User: The target is UPF0342 protein FD15_GL001692, from Lactobacillaceae.

Target sequence: MINIYDYANQLEQNLRQTEEYQELKKAYADVKADENSYKEFKKFQEAQMEFQNKQAKGELTDSDVDKIKSLGEKIEKKKVIMTLMEKERKLAQVMDEINKIMFKPVNELYQD

Starting minibinder: NMSPAQKAFEQRKLRAQFQETLLELMRVKKAPDSGSPAARARMAQLIDRLVEVSRRAEEVAAQ

The two are predicted to dock like this:
Amino acid sequence: MINIYDYANQLEQNLRQTEEYQELKKAYADVKADENSYKEFKKFQEAQMEFQNKQAKGELTDSDVDKIKSLGEKIEKKKVIMTLMEKERKLAQVMDEINKIMFKPVNELYQD
Amino acid sequence: NMSPAQKAFEQRKLRAQFQETLLELMRVKKAPDSGSPAARARMAQLIDRLVEVSRRAEEVAAQ
């Protein structure tokens, strides 16, 4: 009998060794080491969540759009944050491909 | 229905899409031709995408 969880654990360990993971890890550490960049990044994440919540409640206004644009302008000036966002995108692509591979057998069952 | 792990993964992807869309909006706004009708239309399209990505993120959270 095959124990698929042993292979899943091996995949997790191998993921830690990829360039995409290592570069993201370094990029996040670089942001945390720059206190101003870290604060601005957290503000941006909070504003993004607030934007989402207001959209869901039908409360989104032009002022909310202006707020997220203003924080985006600050983020764009911080190279360490821009690098972090790039590395996050790269890892997300890897995770998306892994997800597609994992669901192939299920998708094949429903392809009638 | 999504598992909590599937929800977290989809939410992270949508967060990244939101961030990328916002950065593109700002690139268009800063371009020399940002006042052109084409640039204004593109910026409007990108704002619509921010709203749409946020709507999708809330839909995932509700599952």

The structures and binding effects here are model predictions, and experiments might show something different.

What does F9L/A57I do?

Advisor: It comes out behind the start in the prediction. Phe9, on the binder's first helix, originally rests against target Met95 and Asp96, while Ala57, on its second helix, meets target Gln52. The variant has no reliable placement on the target. Leucine may cover less surface than the ring, or isoleucine may crowd its neighbor, but the trial cannot separate them.

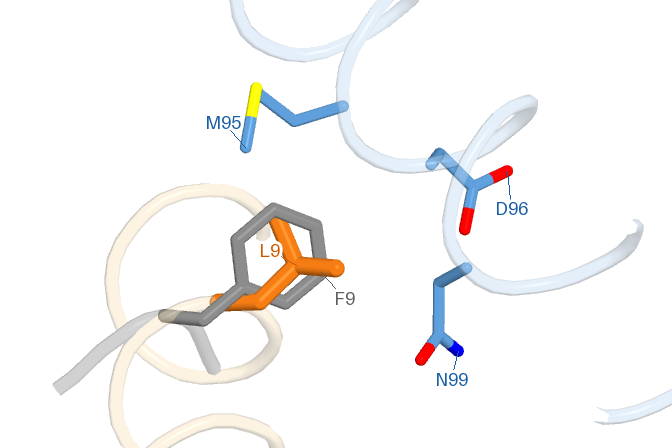
F9L beside target Met95, Asp96 and Asn99, with the old side chain gray, the new one orange and target residues blue. Dashes in these pictures mark polar contacts in a single prediction; the text goes by what most predictions agree on, which may be fewer bonds.

User: What about Q11H?

Advisor: Predicted affinity decreases, so the start remains the running best. Gln11, on the binder's first helix, has no consistent contact with the target, and the histidine variant cannot be placed with confidence. The contacts do not explain this loss.

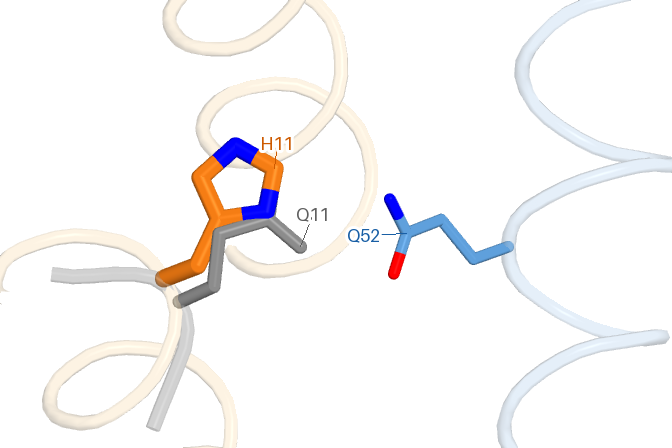
Q11H near target Gln52.

User: How does M26Q/V51S/E58W fare?

Advisor: It comes out far behind in the prediction, with no dependable bound structure. Binder Met26, on the first helix, lies across target Gly72, Glu73 and Glu76. On the second, binder Val51 grazes target Phe51, Gln55 and Leu60, and binder Glu58 meets target Ala56. Making the first two positions polar could weaken packing, and tryptophan adds considerable bulk.

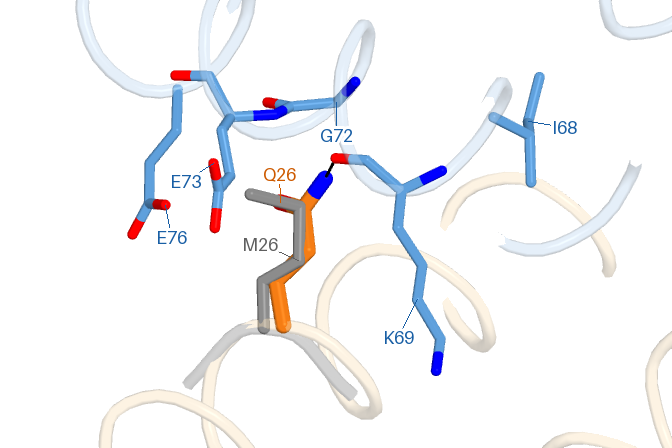
M26Q among target Lys69, Gly72, Glu73 and Glu76.

User: And K29D?

Advisor: Predicted affinity increases greatly, and this becomes the running best. Lys29, on the binder's first helix, forms a salt bridge with target Glu73, whereas aspartate pairs with target Lys69. The target offers both charges here, and an acid probably fits better because it turns possible repulsion from that lysine into attraction.

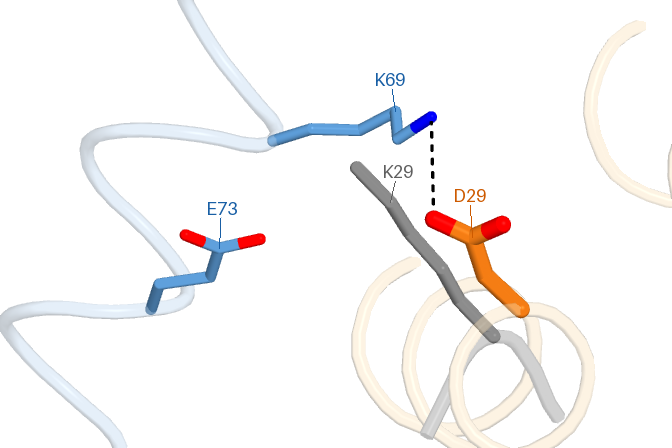
K29D with target Lys69 and Glu73.

User: What happens with R55E?

Advisor: The swap comes out behind the running best in the prediction. Arg55, on the binder's second helix, leans on target Gln55 and shares a backbone hydrogen bond with it. Glutamate only brushes that residue. Binder Val51 picks up contact with target Gln55, apparently too little to compensate.

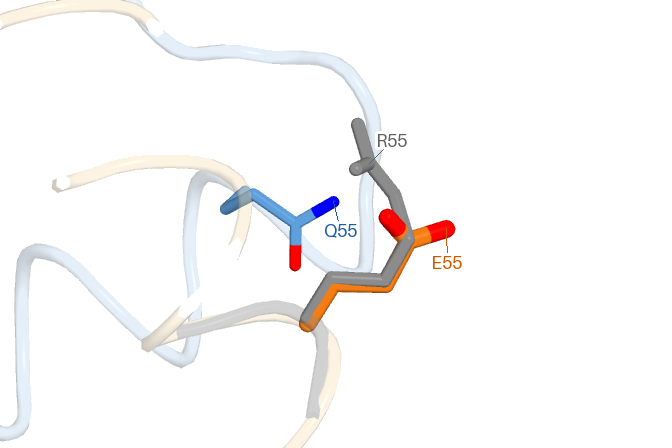
R55E beside target Gln55.

User: What does L50P do?

Advisor: Predicted affinity decreases sharply. Leu50, on the binder's second helix, makes a hydrophobic contact with target Phe51, and the proline variant has no trustworthy placement. Proline lacks the backbone hydrogen a helix needs for its hydrogen bonds, so it may distort the helix as well as remove that contact.

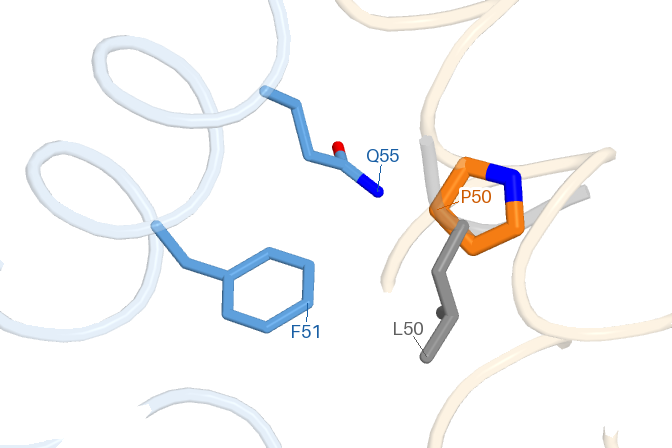
L50P near target Phe51 and Gln55.

User: How about D29L/L50K?

Advisor: The pair comes out far behind in the prediction, and the binder sits differently. Binder Leu29 gives up the aspartate's salt bridge and settles against target Phe44, Ile68 and Lys69. Binder Lys50 hydrogen-bonds to target Gln45 and Gln48, where leucine meets target Phe51. Losing both a charge pair and a hydrophobic contact plausibly undermines the original arrangement.

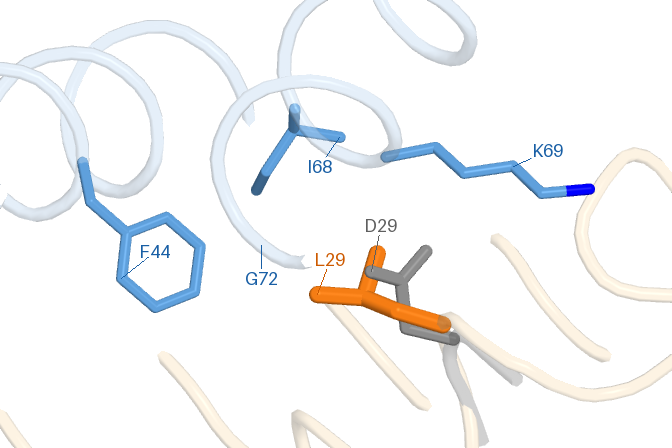
D29L with target Phe44, Ile68 and Lys69, the old binder overlaid on the new pose.

User: What comes of F18T/Q19H/S54T?

Advisor: There is a large decrease in predicted affinity, and the new contacts are uncertain. On the first helix, binder Phe18 nestles among target Gln48, Phe51 and Ile68, and binder Gln19 touches target Phe44 and Met85 while hydrogen-bonding to Gln48. On the second, binder Ser54 fits against target Phe51, Gln52 and Gln55. Losing the aromatic ring is a plausible cost, though any of these swaps could contribute.

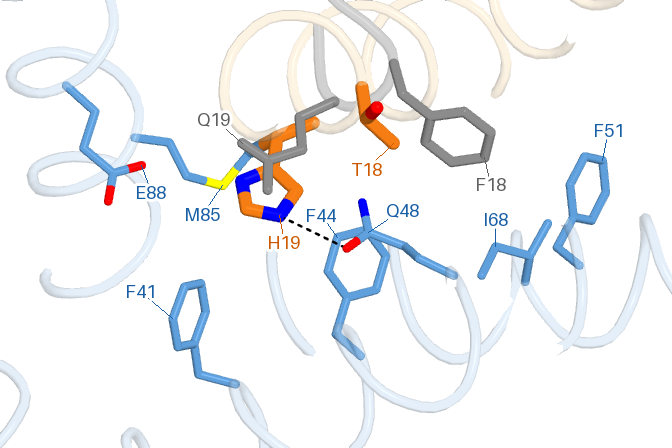
Q19H and F18T among target Phe44, Gln48, Phe51, Ile68 and Met85.

User: And F18Y/I47M/A57E?

Advisor: This trial comes out behind in the prediction, with the binder shifted. Binder Tyr18 keeps target Gln48 but leaves Phe51 and Ile68 for Gln52 and a hydrogen bond to Gln55. On the second helix, binder Met47 loses isoleucine's contact with target Val65 and only skims Gln55, while binder Glu57 hydrogen-bonds to target Gln52. Other first-helix contacts rearrange too. The new polar bonds seem not to repay the lost hydrophobic packing.

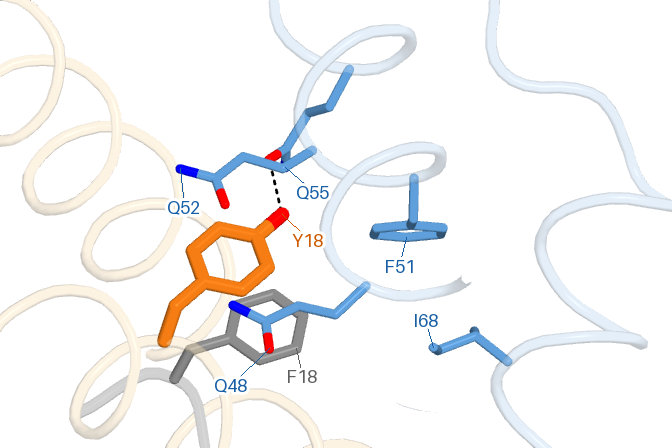
F18Y with target Gln48, Phe51, Gln52, Gln55 and Ile68.

User: What is the effect of L22N?

Advisor: Predicted affinity decreases greatly. Leu22, on the binder's first helix, sits against target Phe44, Ile68 and Lys69. Asparagine keeps only Ile68 of these, hydrogen-bonding to its backbone, and salt bridges rearrange elsewhere. Burying a polar amide in this greasy patch probably costs more than the bond returns.

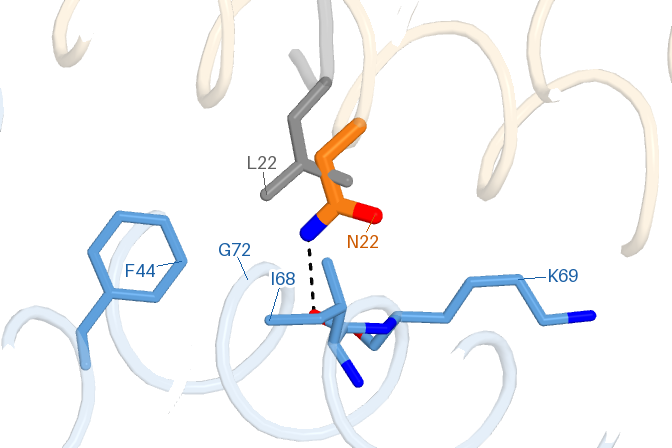
L22N beside target Phe44, Ile68 and Lys69.

User: How does F18L/E20D do?

Advisor: It comes out far behind in the prediction and cannot be positioned reliably. The swaps remove the ring of binder Phe18 from target Gln48, Phe51 and Ile68, and shorten binder Glu20, a first-helix salt-bridge partner of target Arg89. Both preserve the general chemistry, which suggests that shape or reach matters at one or both positions.

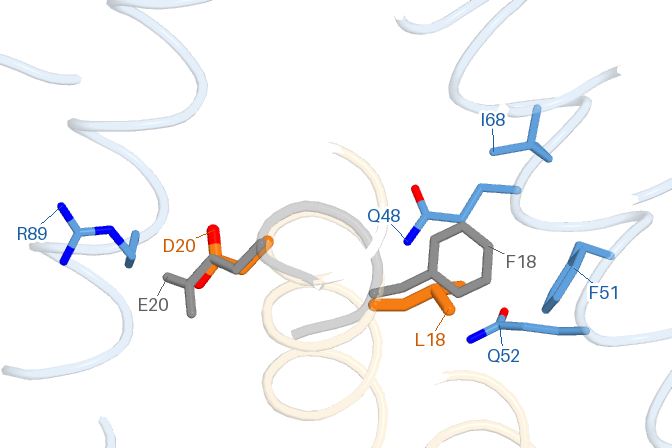
F18L and E20D with target Gln48, Phe51, Ile68 and Arg89.

User: What about M26E?

Advisor: Predicted affinity decreases steeply, leaving the K29D design as the running best. No convincing bound structure emerges, but binder Met26 normally lies over target Gly72, Glu73 and Glu76. A glutamate there would probably be repelled by those acids.

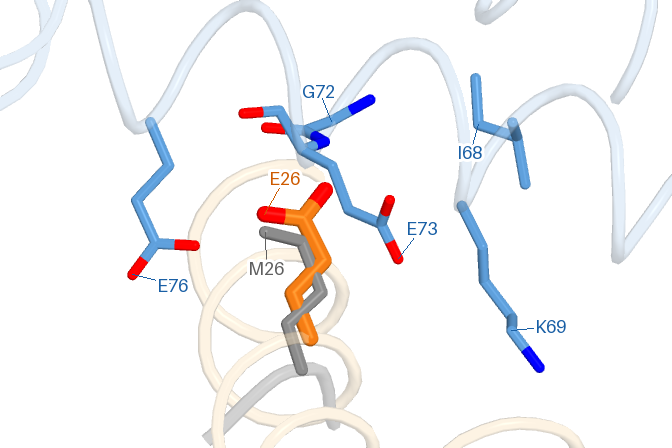
M26E near target Gly72, Glu73 and Glu76.

User: And R12F/E58N?

Advisor: This pair comes out far ahead in the prediction and joins K29D in the running best. Arg12, on the binder's first helix, has no lasting target contact, but phenylalanine there lies against target Glu88, Leu91 and Ala92. Binder Asn58 retains contact with target Ala56 and adds hydrogen bonds to Gln55 and to the side chain and backbone of Gln52. Binder Val51 also reaches target Leu60. Both the added hydrophobic surface and the amide network may help, and neither swap is tested alone.

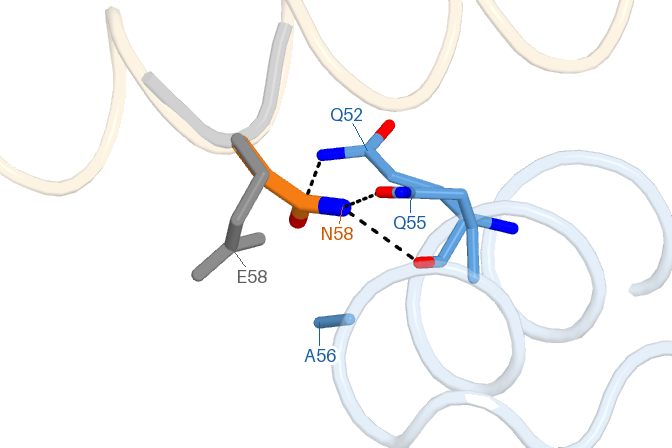
E58N with target Gln52, Gln55 and Ala56.

User: What happens with F9H/F12L/R55E?

Advisor: Predicted affinity decreases. Binder His9 still meets target Met95 and Asp96, and binder Glu55 still meets target Gln55. Binder Leu12 holds target Leu91 and Ala92 but loses Glu88. Reduced coverage could matter, although R55E is also unfavorable on its own in an earlier trial.

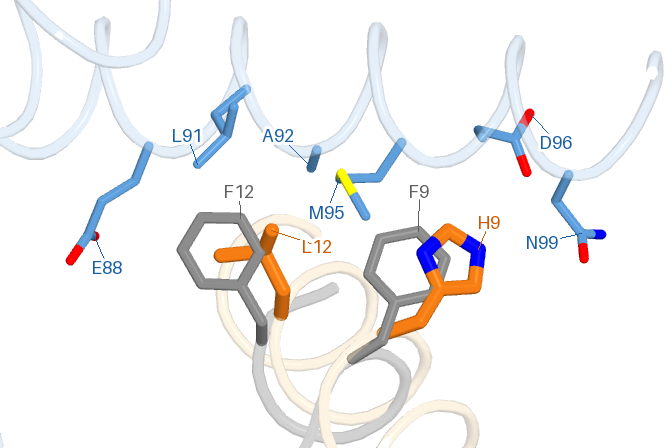
F12L and F9H along target Glu88, Leu91, Ala92, Met95 and Asp96.

User: How about F9Y/N58W?

Advisor: It comes out behind in the prediction. Binder Tyr9 adds hydrogen bonds to target Asp96 and the backbone of Met95. Binder Trp58 touches target Gln52 and Ala56 but makes none of asparagine's hydrogen bonds, and binder Val51 and Ala57 lose target Leu60 and Gln52, respectively. The bulky ring may disturb the second helix's fit more than tyrosine can offset.

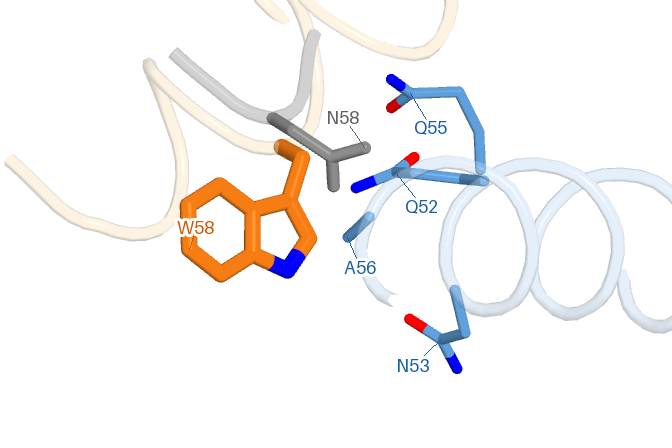
N58W beside target Gln52, Gln55 and Ala56.

User: What does Q19E/L22A/R40K do?

Advisor: Predicted affinity increases, and all three swaps enter the running best. Binder Glu19 stays against target Phe44 and Met85, though close to the like charge of Glu88. Binder Ala22 retains only target Phe44, and position 40, on the binder's second helix, has no steady contact before or after.

Meanwhile, binder Phe18 gains target Phe44, and binder Leu23 gains target Gly72 and Ile75. Alanine may let its neighbors settle closer without burying a polar group as asparagine would, but no single swap can take the credit.

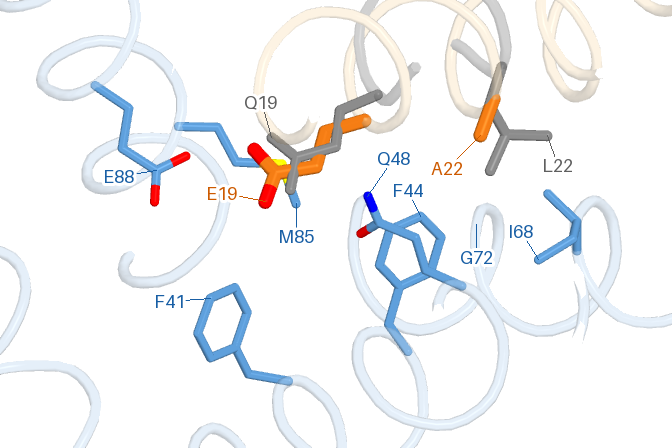
Q19E and L22A among target Phe44, Ile68, Met85 and Glu88.

User: And L25F/D29Y/A57H?

Advisor: This trial comes out behind in the prediction. On the first helix, binder Phe25 keeps target Lys69 and adds Val65, while binder Tyr29 touches that lysine without a salt bridge. Binder His57 gains a hydrogen bond to target Gln52, as binder Asn58 loses a hydrogen bond and packing there. The lost charge pair and competition for the glutamine are plausible costs.

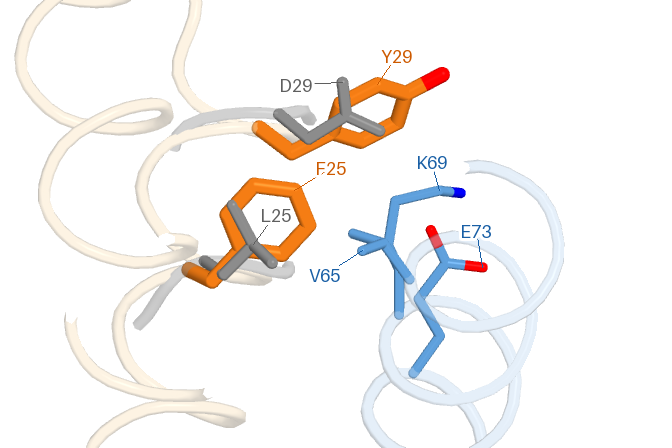
L25F and D29Y with target Val65, Lys69 and Glu73.

User: What comes of F9N/M26N/S54Y?

Advisor: Predicted affinity decreases by a wide margin. Binder Asn9 loses target Asp96 and scarcely reaches Met95. Binder Asn26 keeps target Gly72 and Glu73 and hydrogen-bonds to Glu76, but loses Lys69. Binder Tyr54 keeps target Phe51 and Gln52, trading Gln55 for a hydrogen bond to Gln48. Short amides probably replace large nonpolar side chains poorly, and tyrosine may crowd the serine's site.

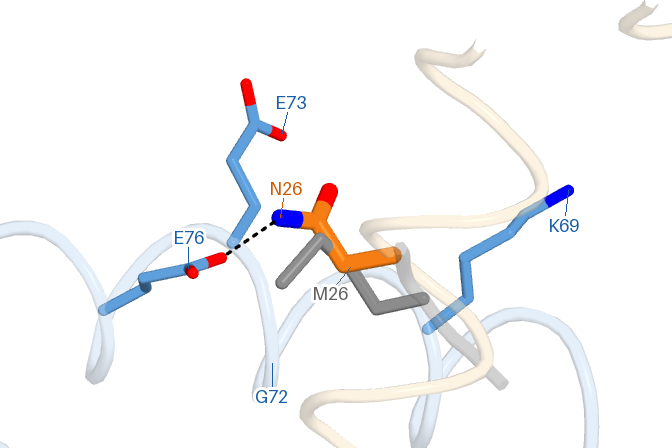
M26N among target Lys69, Gly72, Glu73 and Glu76.

User: How does R15K/E19R/L23F fare?

Advisor: It comes out behind in the prediction, so the running best stands. On the first helix, binder Lys15 loses arginine's salt bridge to target Glu88 and only grazes Gln48, while binder Arg19 takes over that bridge. Binder Phe23 adds target Glu76 and Met85 to Gly72, Ile75 and Met82. However, binder Phe12 loses target Leu91, and binder Met26 loses target Lys69 and Gly72, suggesting that the larger side chains displace their neighbors.

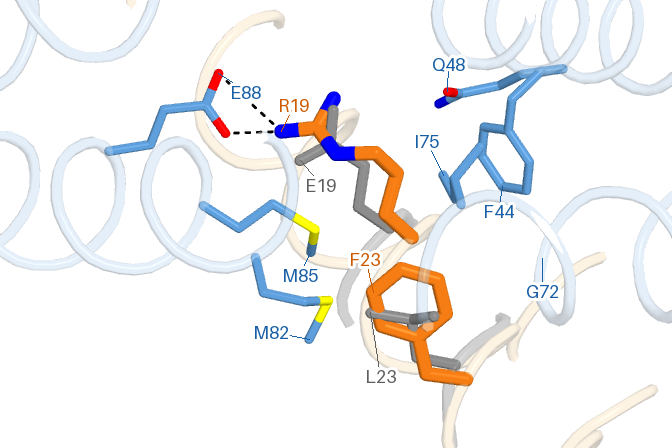
L23F and E19R with target Phe44, Ile75, Met82, Met85 and Glu88.

User: Which design is best overall?

Advisor: The one carrying R12F/Q19E/L22A/K29D/R40K/E58N, which comes out far ahead of the start in the prediction and has a confidently modelled interface.

Its sequence: NMSPAQKAFEQFKLRAQFEETALELMRVDKAPDSGSPAAKARMAQLIDRLVEVSRRANEVAAQ

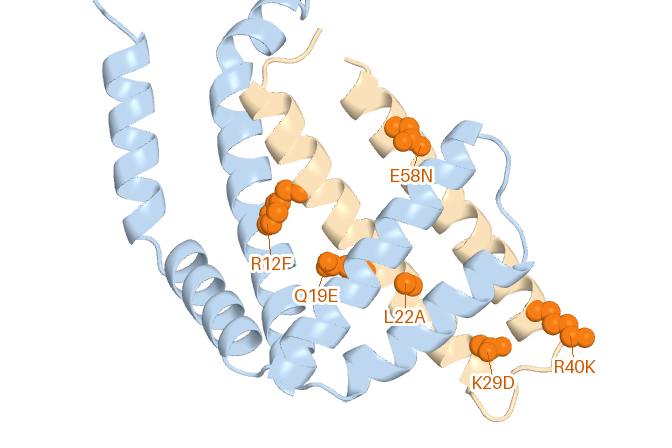
The whole final complex, with the target pale blue, the binder pale orange and side chains that differ from the start as orange spheres.

User: What does this target want from a binder?

Advisor: The predictions favor a nonpolar face on the binder's first helix: Phe9 by target Met95, Phe12 by target Leu91 and Ala92, Phe18 among target Phe44, Phe51 and Ile68, and Leu23 and Met26 around target Gly72. Binder position 22 accepts leucine or, in combination, alanine. Charges border this face, with the clearest evidence for binder Asp29 opposite target Lys69. Binder Lys13, Arg15, Arg27 and Lys30 pair with target Asp96, Glu88, Glu76 and Glu73, respectively, though none is tested alone.

On the binder's second helix, the predictions favor Leu50 against target Phe51, small residues at 54 and 57, and Arg55 and a hydrogen-bonding Asn58 at the patch formed by target Gln52 and Gln55.

Single swaps argue against histidine at binder position 11, asparagine at 22, glutamate at 26 or 55, and proline at 50. Combined swaps suggest, less firmly, avoiding changes to the phenylalanines and extra bulk at 23, 54, 57 or 58. The predictions generally disfavor gaining a hydrogen bond at the expense of hydrophobic packing.